A nanobody against the YDG domain of SUVH9

The target is the YDG domain of Arabidopsis thaliana SUVH9, a member of the histone-lysine N-methyltransferase family.

Target sequence: GSIPGVQVGDIFFFRFELCVMGLHGHPQSGIDFLTGSLSSNGEPIATSVIVSGGYEDDDDQGDVIMYTGQGGQDRLGRQAEHQRLEGGNLAMERSMYYGIEVRVIRGLKYENEVSSRVYVYDGLFRIVDSWFDVGKSGFGVFKYRLER

Starting nanobody, numbered sequentially along the chain: AVQLQASGGGFVQPGGSLRLSCAASGFTFEYNNLNWFRQAPGKEREFVSEINGGSGSTYYADSVKGRFTISRDNSKNTVYLQMNSLRAEDTATYYCAKVVGSPELSNLIPYWGQGTQVTVSS

Here is the predicted structure of the unmutated complex.
């Protein structure tokens, strides 16, 4: 859900600020989620995602995001195994199933900043579709369609 | 909400053919993997065939290879199963599904539609 005192468009220069504000608590992962032991229904529930690469989809206003799940990459970033429906990937699926909105934080490059990247809170999105996309390598990744 | 409606079932003699259709809505049809499953009385639901959303690649259970053909029409949001050389053991309720995951994974999340009955009997 939304975080009191944080508004759409608020800018953060460091990822740890997201954690302190409660926007995105996972220090390394782009998907933050409540584990089954911490959720009210015992299932993993996604609460926020960090979207890298800026504004790039077929929606000029950024209202639609095609988000790729986690896992299965080798040390060179190439997909070398199927992603698994566990952890954050399962949490995204469960949030979609229950209609639970996720916070979206966008990582953007800023040439005039000491840091090469800033983080912008972009509000709440609903996960409206998911699928498993098998590329030319033969290994699949989870995909999630998010809509404001 | 995901909606999938299978149709085209019926009674057929061994060696005959049927074509099943499945109309779909509530999801991005062209990206999603579409599947056929079947369930005979007293048995668990089993995989029959899959067509991938992106690549268009098709997969078949060994028991139906060479006899069944899966296809899709993205303009009509419809997936088809052409069943040829039907046998008594093909008798089942056939279900179409959107499936998140891979046949090689131990956990798939299917979204089921209503089934259509296929009966192969002399």

All structures and binding outcomes here are computed rather than measured, and they may be mistaken.

The first variant changes the binder from N to Q at position 52 and L to E at position 105. N52 grazes target V134, and L105 grazes target H82 and Q83. This binder is predicted to roughly match the starting design, which remains the current lead. Its pose is uncertain, so no new contacts can be assigned.

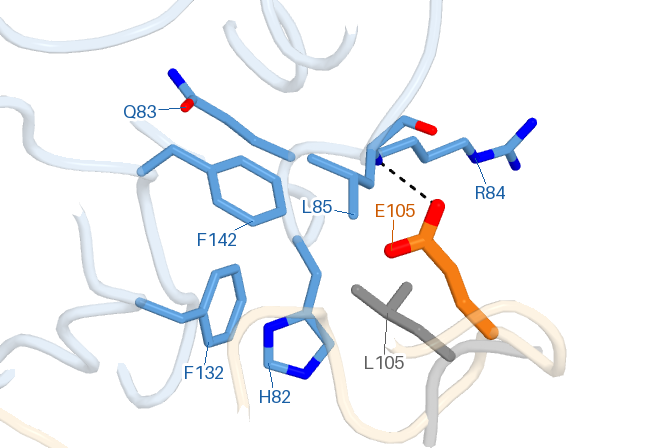
L to E at position 105 near target H82, Q83 and F132, with the old side chain gray, the new one orange and target residues blue. Throughout, dashed lines are the polar contacts of just the one model drawn; the description keeps to bonds found in a majority of the models.

Next comes I to H at position 109 in CDR3, where isoleucine rests against target L85 and E93. With this replacement, predicted binding gets worse. No reliable pose emerges, but a polar ring plausibly suits the target's leucine less well than an aliphatic side chain does.

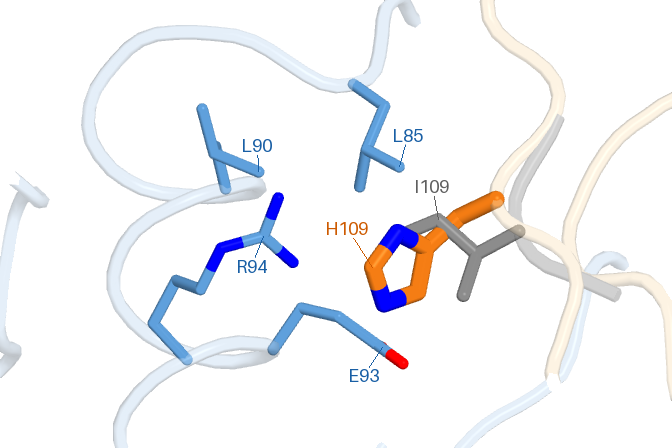
I to H at position 109, with target L85, L90, E93 and R94.

N to M at position 32 is paired with K to L at position 98. N32 hydrogen-bonds to target D129, while K98 forms a salt bridge with it and a hydrogen bond to the target's S130 backbone. For this variant, we expect weaker binding than the current lead's. The pose is unresolved, but neither new side chain can supply those polar interactions.

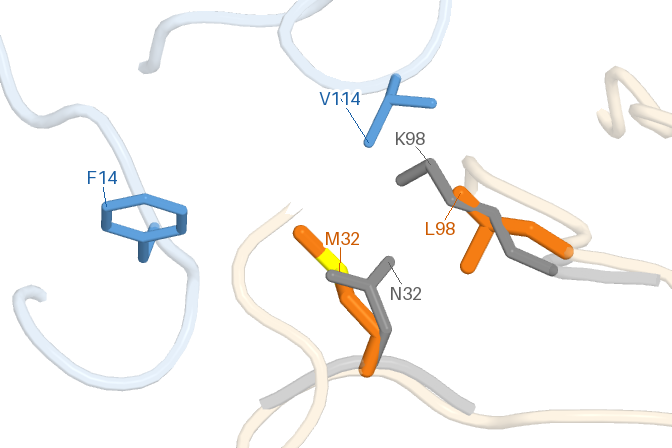
N to M at position 32 and K to L at position 98, with target F14 and V114 and the old binder overlaid on the new pose.

Another variant combines S to K at position 102 with N to F at position 107. S102 lies against target F132, and N107 hydrogen-bonds to the backbone of target L85. The prediction is that binding hardly changes. K102 meets target H82 and F132, F107 trades the backbone bond for contact with target R84, and binder S55 gains a hydrogen bond to the target's V134 backbone. Gains and losses may cancel, and neither replacement is kept.

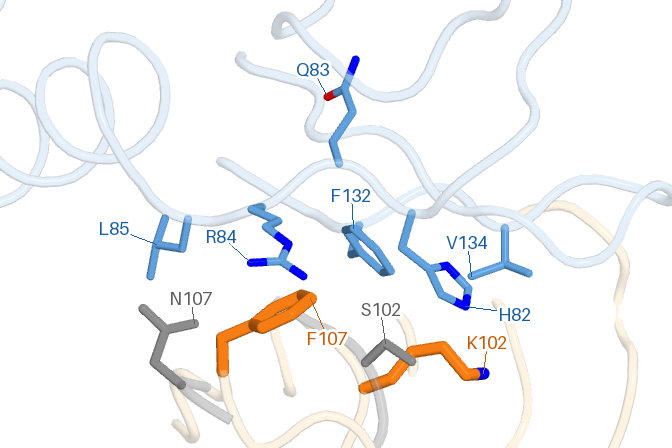
S to K at position 102 and N to F at position 107, with target H82, R84, L85 and F132.

V to R at position 100 comes with Y to N at position 111. V100 sits against target W131 and F142, and Y111 hydrogen-bonds to target E93. Together they push predicted binding downward. With no dependable pose, either a charge beside aromatic rings or a shorter reach toward E93 could be responsible.

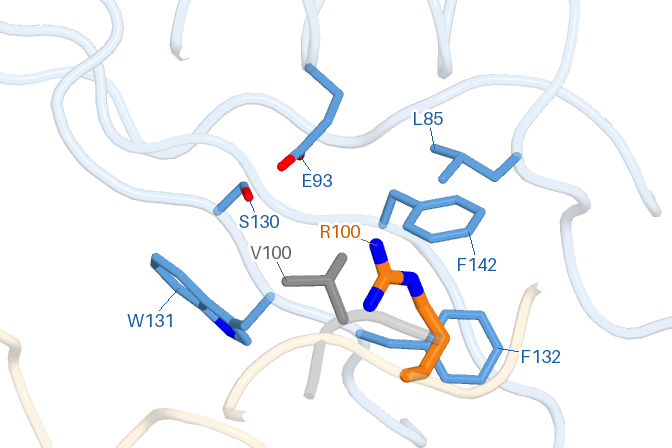
V to R at position 100, with target E93, W131 and F142.

P to V at position 103 alters a CDR3 residue with no consistent target contact. The binder carrying it is predicted to outperform the current lead slightly, and takes its place. Valine makes no steady contact either, so contacts do not explain the gain. Removing proline's backbone constraint may help the loop settle.

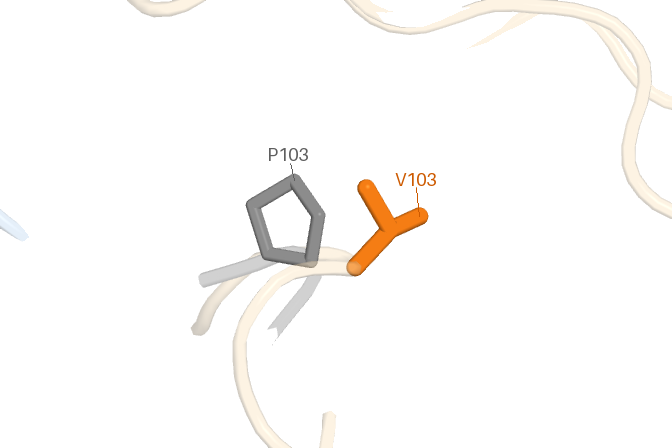
P to V at position 103, with no target residue near enough to draw.

The next replacements are K to N at position 98 and V to Y at position 100. In the current lead, K98 bonds to target D129 and S130, while V100 touches target E93, S130 and F142. Here, modelled binding gets much worse. The binder cannot be placed reliably, and both the lost positive charge and the bulky new ring are possible causes.

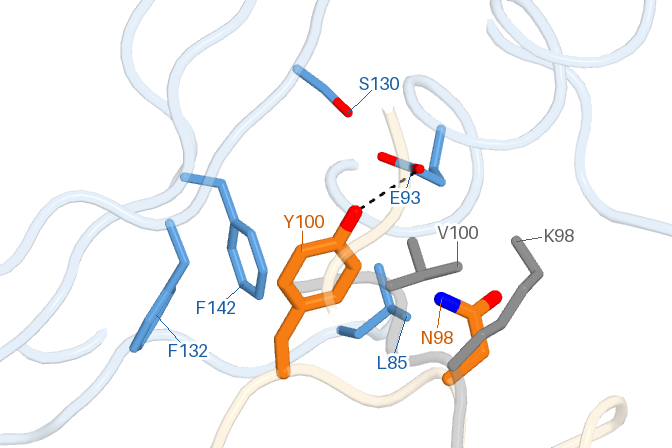
K to N at position 98 and V to Y at position 100, with target E93, S130 and F142 and the old binder overlaid on the new pose.

Y to I at position 31 changes a CDR1 residue that leans on target W131. We expect this variant to bind far more weakly than the current lead. Although its pose is uncertain, the single replacement suggests that tyrosine's broad ring offers the tryptophan a surface that isoleucine cannot.

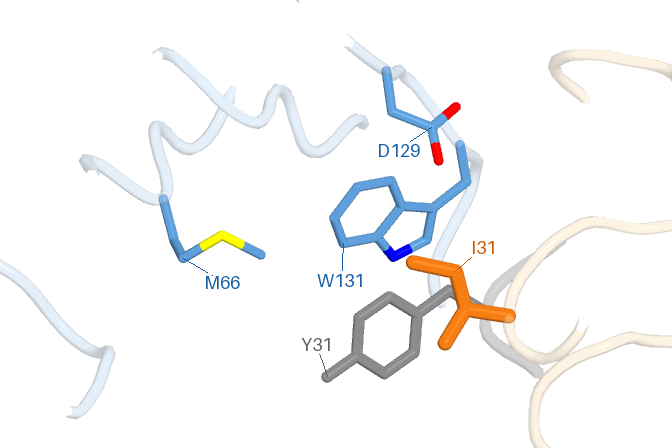
Y to I at position 31, with target M66, D129 and W131.

In CDR2, G to Y at position 54 replaces a residue that just brushes target D133. The prediction is that this weakens binding. No clear pose results; the loop may need glycine's flexibility or lack room for a ring.

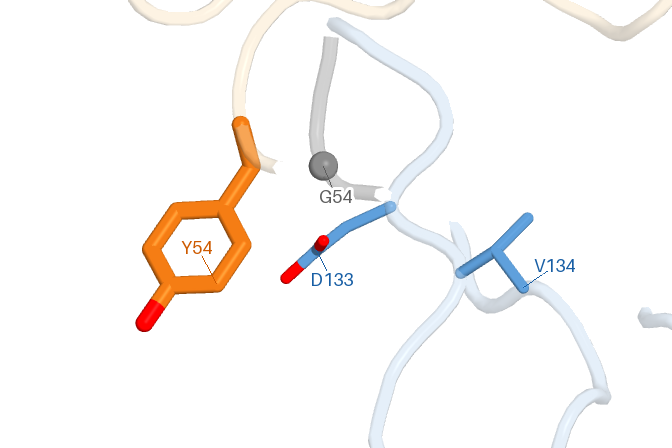
G to Y at position 54, with target D133 and V134.

T to R at position 28 accompanies E to D at position 104. T28 hydrogen-bonds to target D129 through both backbone and side chain, while E104 now only skims target H82. The pair pushes computed binding sharply downward and leaves the pose unsettled. Arginine might disturb the close fit at D129 despite its complementary charge, though the shorter acid at 104 may also contribute.

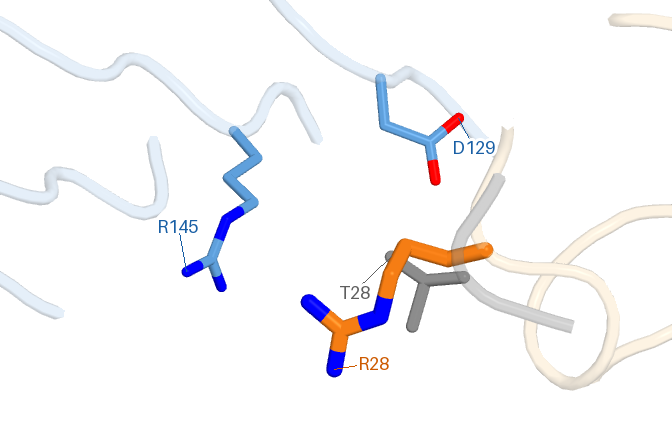
T to R at position 28, with target D129 and R145.

N to Y at position 32 is combined with K to Q at position 98. N32 now lightly touches target D129, S130 and W131, and K98 keeps its bonds to the first two. This binder is predicted to fall far short of the current lead, with no trustworthy pose. Every variant lacking K98 fares poorly, which points to its salt bridge, although the lysine is never replaced alone.

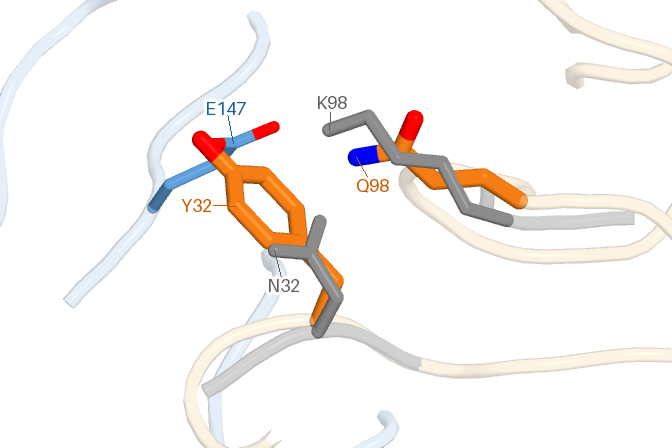
N to Y at position 32 and K to Q at position 98, with target E147 and the old binder overlaid on the new pose.

N to Q at position 52 and L to E at position 105 return, now alongside binder V103. N52 grazes target V134, and L105 rests on target H82 and F132. Predicted binding stays about where it was, and the current lead stands. Q52 sits more firmly on V134 while E105 keeps only H82, and binder V100 and Y111 lose packing against target E93 and Y97, respectively. These shifts may offset one another.

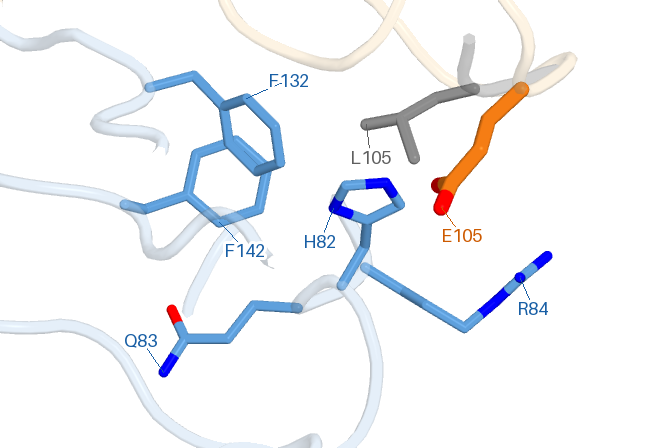
L to E at position 105, with target H82, Q83 and F132.

E to R at position 30 and L to M at position 34 change CDR1 residues that have no lasting target contact. We expect weaker binding than the current lead's. The pose is uncertain and contacts offer no explanation, though an indirect effect on loop shape is possible.

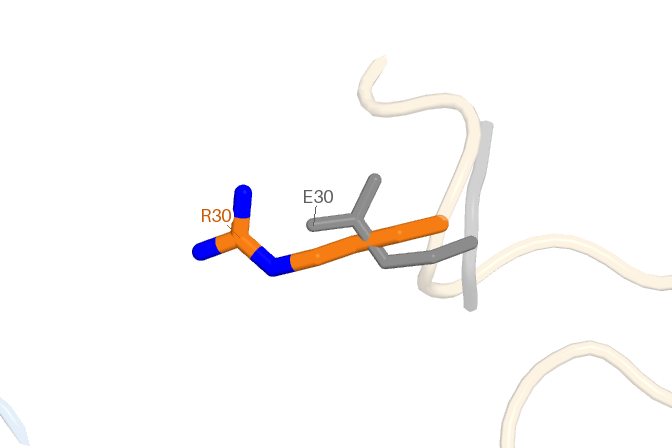
E to R at position 30, with no target residue near enough to draw.

T to D at position 28 is joined by V to I at position 100. T28 hydrogen-bonds to target D129, and V100 contacts target E93, S130 and F142. The prediction is that the pair strengthens binding, and it becomes the current lead. D28 keeps the backbone hydrogen bond and lies against D129, although this brings like charges together. I100 keeps valine's partners. Its extra carbon may fill the site better, but neither replacement can be credited separately.

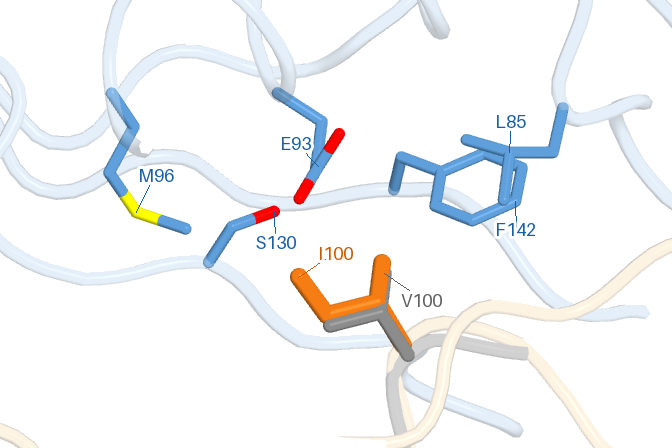
V to I at position 100, with target E93, M96, S130 and F142.

N to Q at position 52 is now tried with N to D at position 107. N52 brushes target V134, and N107 bonds to the target's L85 backbone. The pair moves predicted binding essentially nowhere and is not kept. Q52 stays peripheral, while D107 preserves the hydrogen bond and adds packing against L85, so the interface probably changes little.

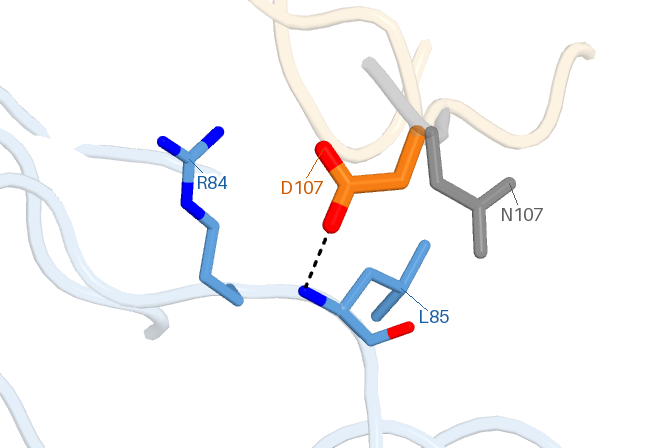
N to D at position 107, with target R84 and L85.

L to V at position 105 comes with L to Y at position 108. L105 contacts target H82 and F132, and L108 just reaches target L85. This binder is predicted to be about level with the current lead, which is retained. V105 loses F132 and Y108 stays marginal. In possible compensation, binder N107 gains a hydrogen bond to the target's Q83 backbone and contact with its R84, and binder Y111 settles against target E93.

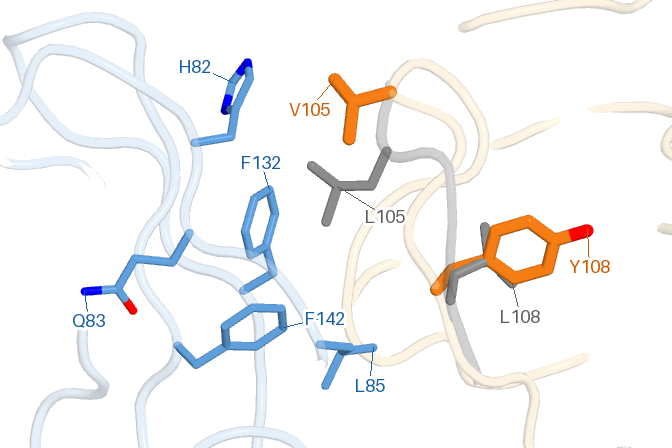
L to V at position 105 and L to Y at position 108, with target H82, L85 and F132.

D to N at position 28 is paired with G to M at position 101. D28 lies against target D129, bonding through its backbone, and G101 skims target F132 and F142. For this pair, predicted binding gets much worse, and no firm pose is found. Removing the like charge seems harmless in itself, so crowding by methionine is a reasonable but unproven explanation.

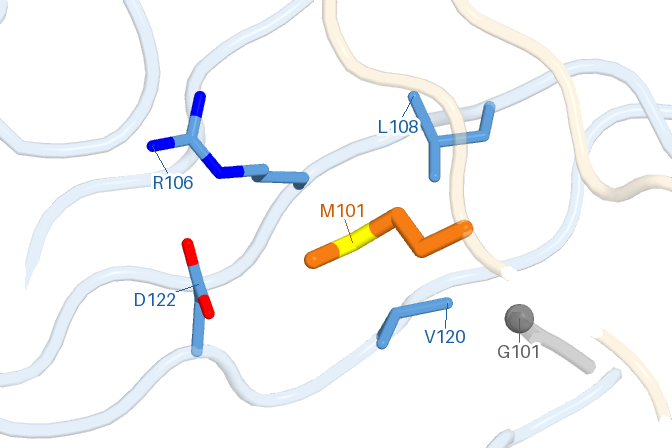
G to M at position 101, with target R106, L108, V120 and D122 and the old binder overlaid on the new pose.

N to D at position 107 reappears with L to F at position 108. Binder N107 bonds to the backbone of target L85, which binder L108 grazes. We expect stronger binding than the current lead's, and both replacements are carried forward. D107 keeps the bond and lies against target R84, where opposite charges may help, while F108 still only brushes L85. Binder I100 exchanges target E93 for W131, and binder S102 and L105 lose their packing on target F132. Since D107 brought no gain when paired with Q52, the benefit may depend on F108 or on the combination.

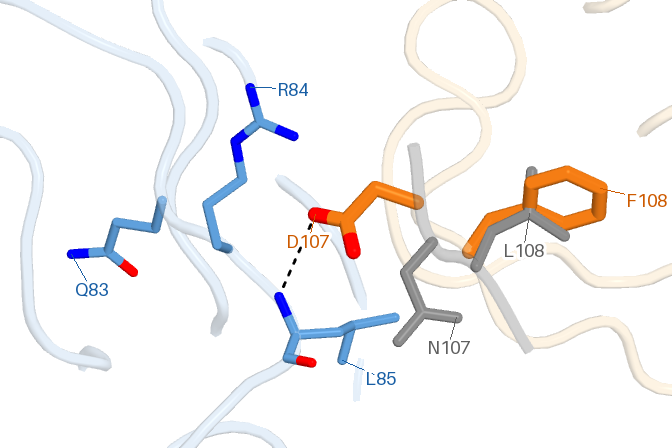
N to D at position 107 and L to F at position 108, with target Q83, R84 and L85.

I to L at position 100 reshapes the side chain resting on target S130, W131 and F142. The prediction is that this weakens binding. Leucine keeps those partners and adds target L85 and E93, and binder S102 and L105 regain target F132. However, binder N33 loses its hydrogen bond to the F132 backbone, and binder Y111 loses its packing on target Y97. Moving the side chain's branch may shift the binder enough to cost more than the added contacts return.

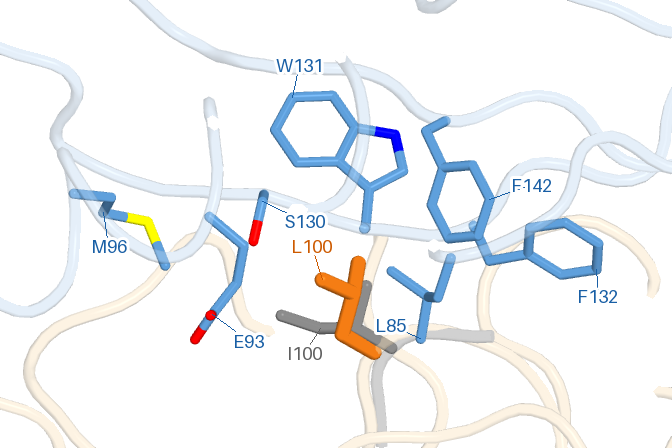
I to L at position 100, with target L85, E93, S130, W131 and F142.

The best design overall carries T to D at position 28, V to I at position 100, P to V at position 103, N to D at position 107 and L to F at position 108. It is predicted to bind far better than the starting nanobody, with moderate confidence in the modelled interface.

Final sequence: AVQLQASGGGFVQPGGSLRLSCAASGFDFEYNNLNWFRQAPGKEREFVSEINGGSGSTYYADSVKGRFTISRDNSKNTVYLQMNSLRAEDTATYYCAKVIGSVELSDFIPYWGQGTQVTVSS

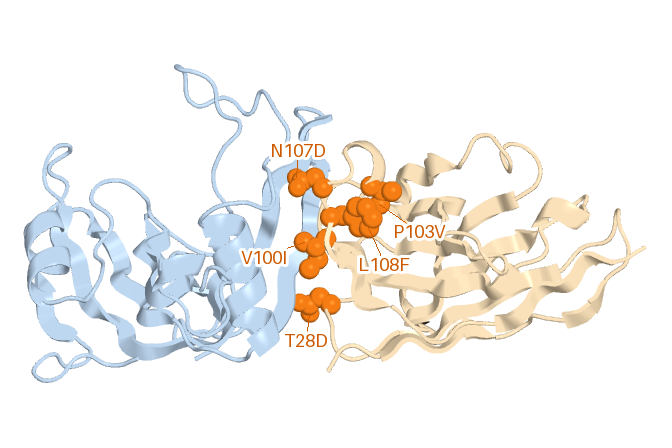
The whole final complex, with the target pale blue, the binder pale orange and side chains that differ from the start as orange spheres.

The predictions favor a binder that meets the target strand from D129 to F132 with both polar bonds and close packing. On the binder, that means a positive lysine at 98 for target D129, hydrogen bonds from N32, N33 and the backbone at 28, and an aromatic ring at 31 against target W131. Position 100 does best with a compact, beta-branched hydrophobic residue, isoleucine in the best design, beside target W131 and F142.

On the neighboring target loop and helix, they favor a small polar residue at binder position 107 that bonds to the L85 backbone, an aliphatic residue at 109 against L85 and E93, and tyrosine at 111 to reach E93 and Y97. Binder positions 52, 102, 105 and 108 tolerate the replacements tried, as does 107, and valine is slightly preferred to proline at 103. The predictions argue against removing K98 or Y31, placing bulky residues at glycines 54 and 101, and using leucine, arginine or tyrosine at 100, although several of these cautions rest on paired replacements.